The starting design was a 116-residue nanobody, modelled against a largely helical surface of an HPr domain-containing protein from Eubacteriales.

Target sequence: MESTNIRVKLNSVEQVRQFVETMRKYDGDVDVYSSNRNYLVDGKSILGVFSLGLDQELTVKFYNGATESFINTLQPFMLAA

Starting nanobody sequence: EVQLQASGGGLVQAGGSLRLSCAASRSISSFLILGWYRQAPGKQRELVASILSNGYIYYPDSVKGRFAISRDNAENTVYLQMNSLKPEDTAVYYCNTIDEYLDSFWGQGTQVTVSS

Co-folded model of the target and the binder:
């Protein structure tokens, strides 16, 4: 299966908390990183995700892909066009 | 159940300092994130400092270099040292914790007023 990448932005600690809760429902490995950092954090770790920083453009990598329905649950966090 | 109480606010001249305290009703060593927030009249509540259980500390640019968060696990207390205070720092300050289950707990606020 191919990996799936999406871009998100988390503007508050509450958004970080809700994002991590949502990531914990994903059946598989998920990593998060920003362009400002040369490392990945576990998307299911609130400490990891928060350490990337608020108001940063983040890439979420789903290693086994993600269904359209799961991606749709992430709309509140996704970057607006 | 966790009770949090922020204290140490007051009226201070611009350029002055205050130290806020947040006392917890249980051990703070079990919380993943400890944070200070503020809310000015007509504004949304905003984060001003956080300290994570792994030692990571975050400040927004508006307070970076002026505010310092610390904790004392033996006293179950989180501190916010505020230096070089400006009138725009005027707000009610709150402390918040997030536990290992991602449950969020808020304390009562303390008023900080910075006169020009």
């Amino acid at each position: 299966m191919e990996s799936t990448n999406i871009r998100v932005k988390l503007n508050s600690v509450e958004q970080v908390r809700q994002f991590v809760e949502t990531m914990r429902k994903y059946d598989g490995d998920v990593d998060v990183y920003s362009s400002n950092r040369n490392y990945l954090v576990d998307g299911k770790s609130i400490l990891g995700v928060f350490s990337l920083g608020l108001d940063q453009e983040l890439t979420v990598k789903f290693y086994n892909g993600a269904t359209e329905s799961f991606i749709n649950t992430l709309q509140p966090f996704m970057l607006a066009a | 159940e966790v009770q949090l109480q922020a204290s140490g606010g007051g009226l201070v001249q611009a350029g002055g300092s205050l130290r806020l305290s947040c006392a917890a009703s249980r051990s703070i060593s079990s919380f993943l994130i400890l944070g200070w927030y503020r809310q000015a009249p007509g504004k949304q509540r905003e984060l001003v400092a956080s300290i994570l259980s792994n030692g990571y500390i975050y400040y927004p640019d508006s307070v970076k270099g002026r505010f310092a968060i610390s904790r004392d696990n033996a006293e179950n207390t989180v501190y916010l040292q505020m230096n070089s205070l400006k009138p725009e720092d005027t707000a009610v300050y709150y402390c918040n914790t997030i536990d290992e289950y991602l449950d969020s707990f808020w304390g009562q606020g303390t008023q900080v007023t910075v006169s020009s």

Residues are numbered sequentially along each chain, with no antibody numbering scheme. All the structures and effects described here were computed, and none was measured.

The nanobody's CDR1 laid Leu32 against target Ile46, and Ile33 against target Ile46 and Phe50. In CDR2, Leu52 rested on target Leu47 and Phe50. From CDR3, Ile98 leaned on target Arg17, while Leu102 reached along the same helix. Each candidate was made from the best design so far, the incumbent, and compared with it.

The first candidate was Y58F+L102S. Binder Tyr58, in CDR2, only grazed target Phe50, whereas Leu102 made a backbone hydrogen bond to target Arg17 and packed against Val20, Glu21, Arg24 and Ile46. The pair seemed to hurt predicted binding, and the candidate could not be placed confidently on the target. Shrinking a well-packed leucine to a small, polar serine is the likelier cause, although the loss of the tyrosine hydroxyl was not tested separately.

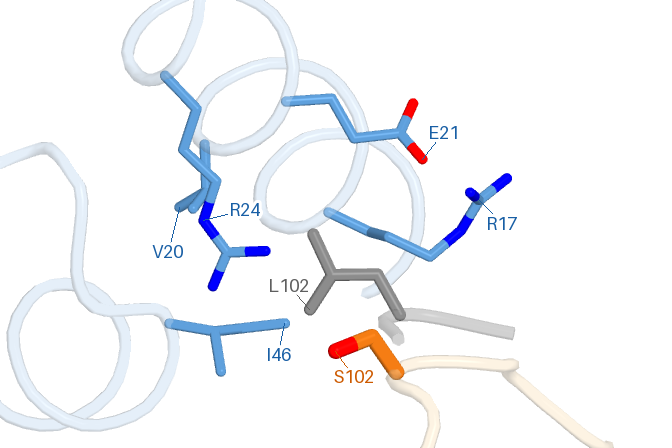
L102S beside target Arg17, Val20, Glu21, Arg24 and Ile46, with the old side chain in gray, the new one in orange and the target's residues in blue. Only one of the repeated predictions is pictured each time, with dashes for its possible hydrogen bonds; the text goes by what most predictions agree on, which may be fewer bonds.

Next came S53L, at a CDR2 serine that lightly brushed target Leu47. Predicted binding was worse than the incumbent's, again without a reliable pose. A leucine next to a leucine sounds attractive, but the loop may have had no room for it. The starting design stayed.

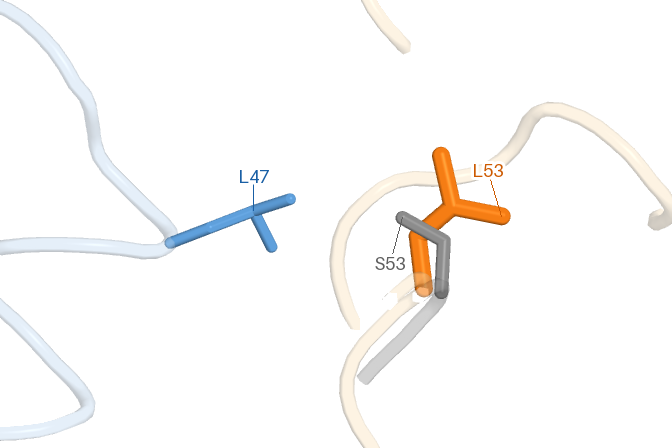
S53L beside target Leu47.

S50Y+L52V changed two CDR2 residues. Binder Ser50 hardly reached target Phe50, and Leu52 lay against target Leu47 and Phe50. This variant gained a great deal of predicted affinity and became the incumbent. Tyr50 packed against target Val13, Phe50 and Leu54 and hydrogen-bonded to the backbone of Phe50, while Val52 kept the leucine's partners. Nearby, binder Asn54 gained a hydrogen bond to target Ser51, and Tyr56 and Tyr58 settled against target Gly53, though Leu102 lost touch with Arg24. The tyrosine plausibly filled an unused hydrophobic space and the smaller valine may have let the loop sit closer, but neither can be credited alone.

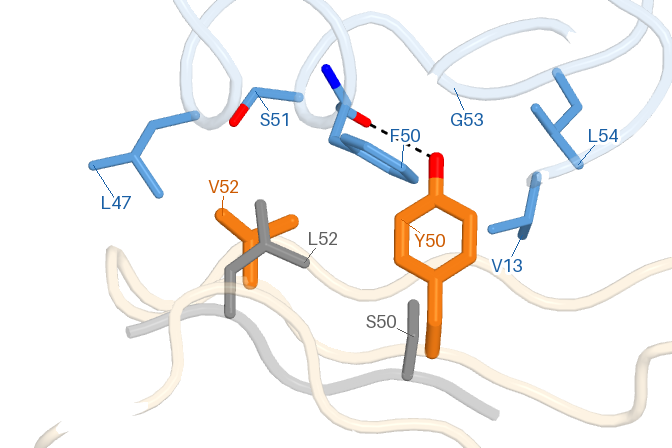
S50Y+L52V among target Val13, Leu47, Phe50, Ser51, Gly53 and Leu54.

Y50R+N54D put charges in place of that tyrosine, with its packing and its bond to the target backbone, and of the asparagine bonded to target Ser51. The replacements appeared to hurt predicted binding badly, and no dependable pose emerged. Arginine is a poor match for a nonpolar patch, and aspartate cannot donate a hydrogen bond as asparagine can. Either could have been responsible.

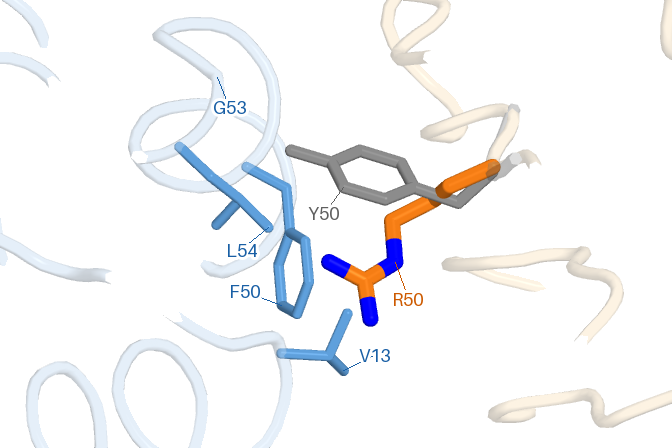
Y50R, with the variant laid onto the earlier design's pose, near target Val13, Phe50, Gly53 and Leu54.

Y56F removed the hydroxyl from a CDR2 ring that lay on target Ser51 and Gly53. Binding was predicted to be on par with that of the incumbent, which was retained. Phe56 kept those contacts and also touched target Phe50, suggesting that the hydroxyl contributed little. Glycine has no side chain, so it leaves backbone exposed for a flat ring to rest on.

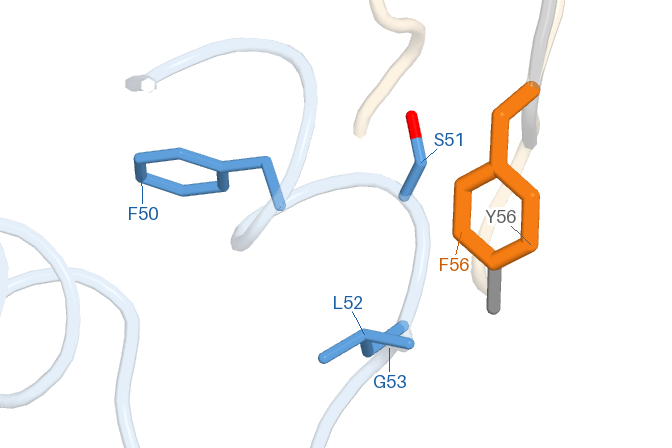
Y56F beside target Phe50, Ser51, Leu52 and Gly53.

I98L moved the branch point of the CDR3 side chain that leaned on target Arg17. The variant lost predicted affinity. Leu98 still met Arg17 and now reached target Phe50, but binder Ile33 lost its contact with target Ile46. The new shape may have disturbed the packing around it, which shows why an added contact should be weighed against what happens to its neighbours.

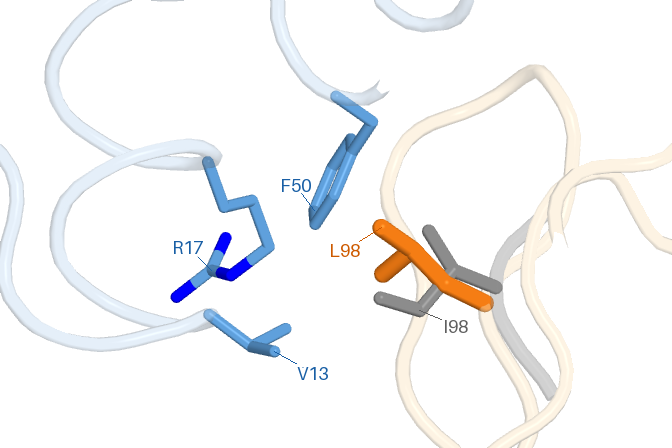
I98L near target Val13, Arg17 and Phe50.

I33L made the same exchange in CDR1, where the isoleucine bridged target Ile46 and Phe50. It seemed to weaken predicted binding. Leu33 kept Phe50 but traded Ile46 for Val13. Leucine and isoleucine are about equally large and hydrophobic, so the difference probably lay in shape.

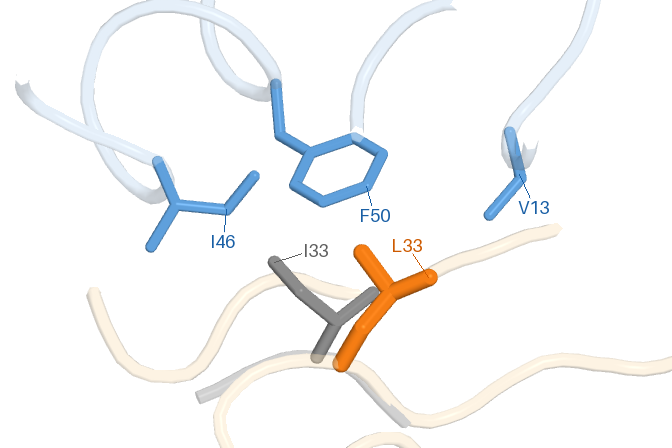
I33L among target Val13, Ile46 and Phe50.

L32D placed an acid in CDR1, at a leucine that by then touched target Ile46 and Leu47. Predicted binding was better than the incumbent's, and the candidate took over, carrying S50Y+L52V with it. Asp32 touched only Ile46. Elsewhere, binder Ile98 gained target Ile46 and Leu102 regained Arg24, while Tyr58 lost a hydrogen bond it had been making to target Asp55. The aspartate's own contacts do not explain the gain, since it formed no salt bridge. Perhaps a shorter side chain let CDR3 settle more closely.

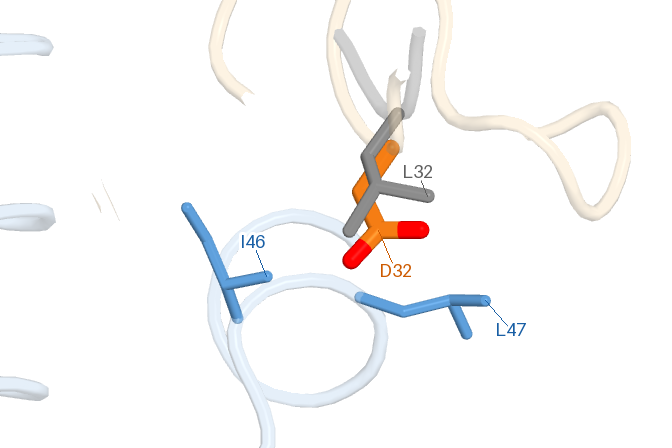
L32D beside target Ile46 and Leu47.

F31L+Y50S altered a CDR1 phenylalanine with no lasting target contact and returned position 50 to serine, removing the ring that lay among target Val13, Phe50 and Leu54. The variant suffered a large loss of predicted affinity, and its pose was uncertain. The missing tyrosine is the natural suspect, though Phe31 might have helped shape its loop without touching the target.

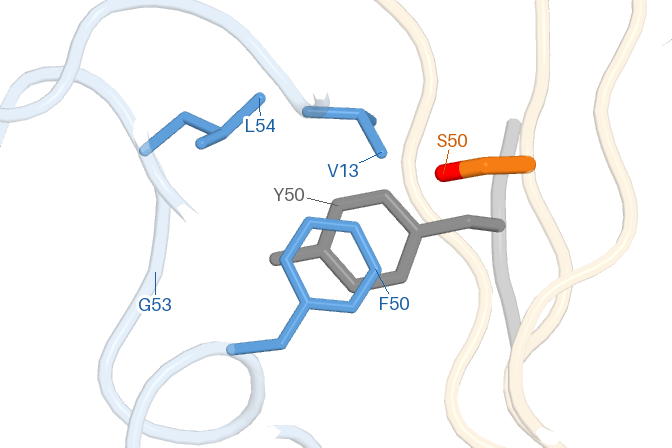
Y50S near target Val13, Phe50, Gly53 and Leu54.

V52N put an amide in place of the CDR2 valine that sat against target Leu47 and Phe50. This appeared very harmful to predicted binding. Yet Asn52 kept both contacts and added hydrogen bonds to the backbone of target Leu47 and to Ser51. A polar group gives up its bonds to water when it is buried, and between these hydrophobic side chains the new bonds probably did not repay that cost.

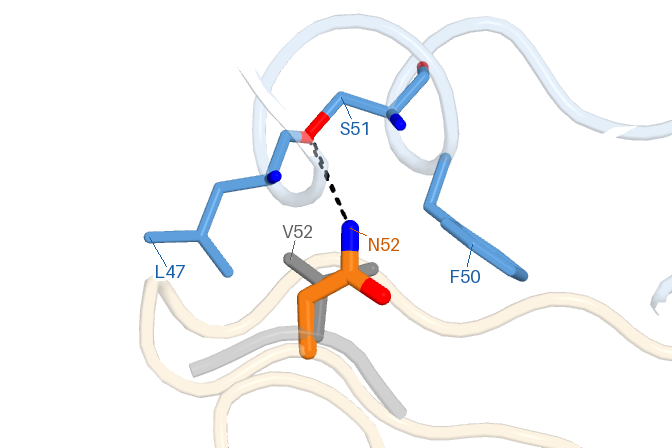
V52N among target Leu47, Phe50 and Ser51.

V52L+Y56R restored the original leucine at that same site and replaced binder Tyr56, which now covered target Phe50, Ser51 and Gly53. Predicted binding was far worse than the incumbent's. Leu52 kept the valine's partners and added Ser51. Arg56 held on to Ser51 but left Phe50 and Gly53, instead packing against and hydrogen-bonding to target Tyr39, and binder Ile98 lost target Ile46. Uncovering the surface beneath the ring may have been costly, and the larger leucine may have added crowding.

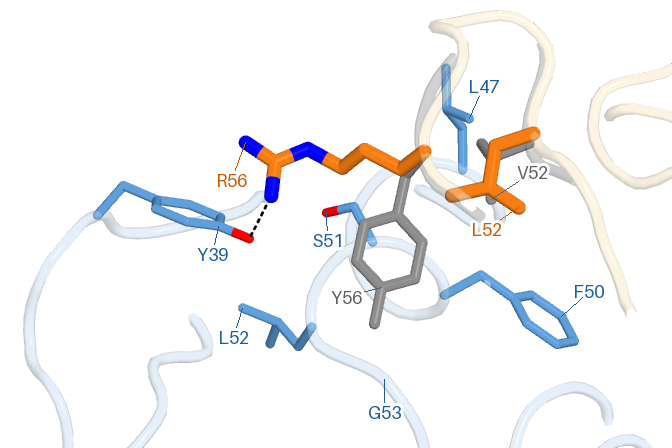
V52L+Y56R with target Tyr39, Leu47, Phe50, Ser51, Leu52 and Gly53.

Y50S+Y56R replaced two CDR2 tyrosines, one packed on target Val13, Phe50 and Leu54 and the other on Phe50, Ser51 and Gly53. The variant lost much of its predicted affinity and had no trustworthy pose. Both rings had bordered target Phe50, so removing them presumably stripped away much of the packing around it.

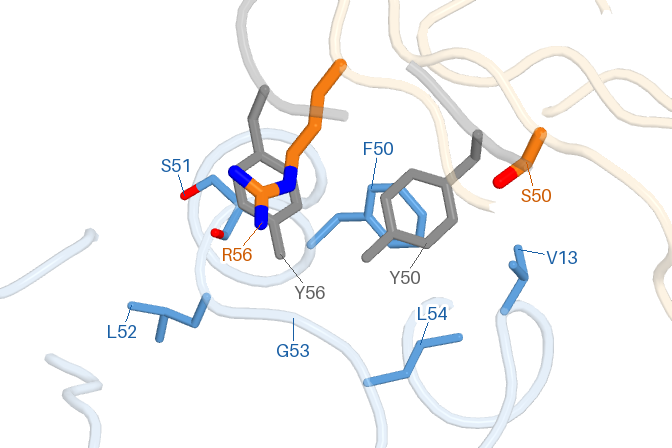
Y50S+Y56R near target Val13, Phe50, Ser51, Leu52, Gly53 and Leu54.

I98V trimmed one carbon from the CDR3 isoleucine lying against target Arg17 and Ile46. The replacement seemed to hurt predicted binding. Val98 touched the same residues, so the contacts offer no clear explanation. Taken with I98L, the result suggests that both the size and the branching of isoleucine suited this spot.

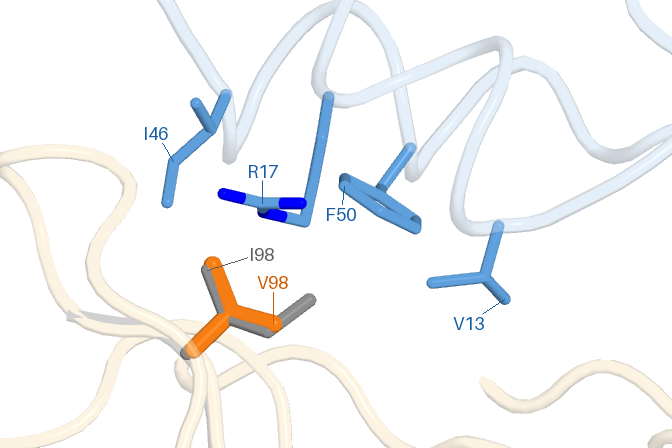
I98V near target Val13, Arg17, Ile46 and Phe50.

Y50V+Y101D combined a smaller hydrophobic residue at the tyrosine site among target Val13, Phe50 and Leu54 with an acid at CDR3 Tyr101, which skimmed target Arg24. Binding was predicted to fall far below the incumbent's. Val50 touched only Phe50, without the backbone hydrogen bond. Binder Asn54 lost its bond to target Ser51, and Tyr56 left Gly53. Asp101 remained at the fringe of Arg24 and made no salt bridge. Although the replacements were not separated, valine was probably too short to fill the site and support the rest of CDR2.

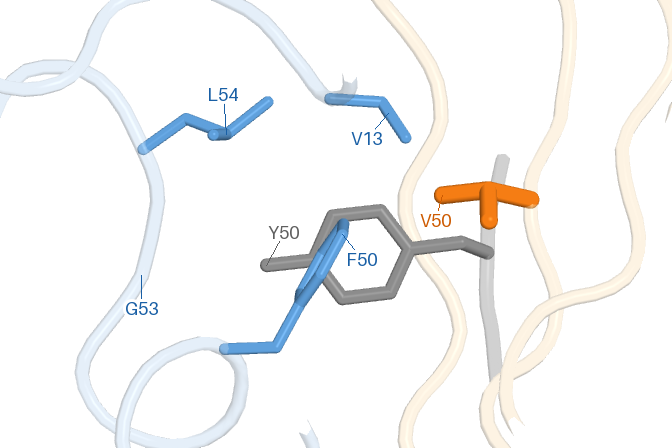
Y50V near target Val13, Phe50, Gly53 and Leu54.

Y56L exchanged the ring over target Phe50, Ser51 and Gly53 for a branched aliphatic side chain. The variant lost predicted affinity by a wide margin. Leu56 touched only Ser51, and both binder Ile33 and Ile98 lost target Ile46, with Ile98 picking up Phe50. Since phenylalanine had been tolerated in an earlier incumbent, this position seemed to need a flat aromatic face more than hydrophobicity alone.

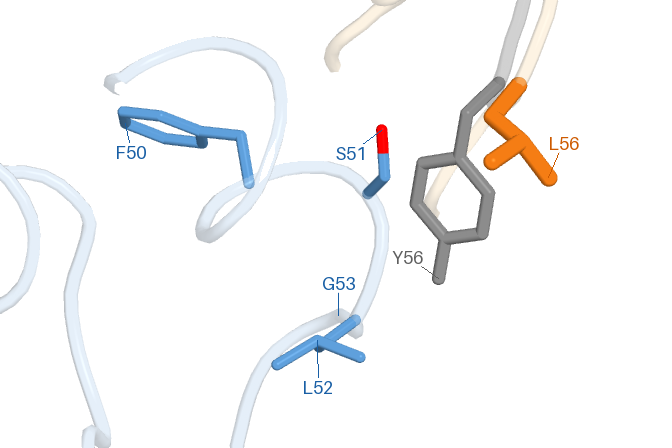
Y56L beside target Phe50, Ser51, Leu52 and Gly53.

I33M+Y58L replaced the CDR1 isoleucine on target Ile46 and Phe50 and the CDR2 tyrosine on target Leu54. The pair appeared to damage predicted binding severely. Met33 kept the same partners, and Leu58 touched Phe50 as well as Leu54. However, binder Tyr50 lost both its backbone hydrogen bond and its contact with target Leu54, and Asn54 lost its bond to Ser51. One or both replacements probably shifted CDR2 out of position.

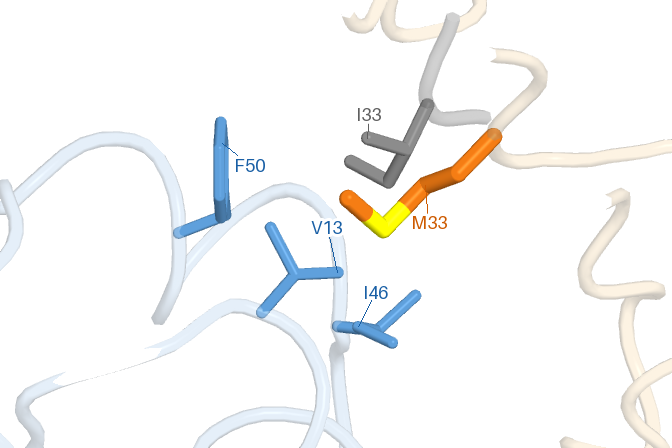
I33M near target Val13, Ile46 and Phe50.

The best design overall was L32D+S50Y+L52V. Its predicted binding was far better than that of the starting design, although its modelled interface was only moderately confident.

Final nanobody sequence: EVQLQASGGGLVQAGGSLRLSCAASRSISSFDILGWYRQAPGKQRELVAYIVSNGYIYYPDSVKGRFAISRDNAENTVYLQMNSLKPEDTAVYYCNTIDEYLDSFWGQGTQVTVSS

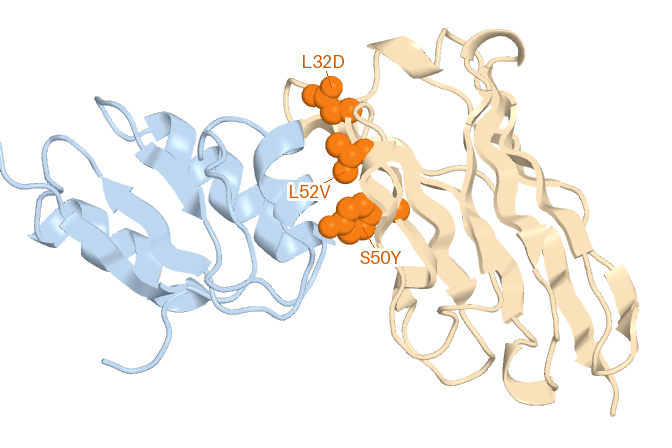
The whole final complex, with the target in pale blue, the binder in pale orange and the side chains that differ from the start as orange spheres.

The predictions favored a binder that closely surrounded target Phe50 and covered the neighbouring Val13, Ile46, Leu47 and Leu54. In CDR2, that meant tyrosine at position 50, able both to pack and to bond to the target backbone, a compact nonpolar valine at 52, and an aromatic ring at 56 over target Ser51 and Gly53. The evidence for Tyr50 was consistent but always came from paired replacements, as did the evidence for keeping Asn54 bonded to target Ser51 and Tyr58 against target Leu54. Outside CDR2, the predictions preferred isoleucine at binder positions 33 and 98 and aspartate over leucine at 32, and the best design kept Leu102 along the target helix from Arg17 to Arg24.

They argued against shrinking or charging the binder's side chain at 50, burying an amide at 52, giving up the ring at 56, adding a bulky leucine at 53, and treating similar aliphatic residues as interchangeable. On this surface, extra contacts and hydrogen bonds were not expected to help when they came at the expense of well-fitted hydrophobic packing.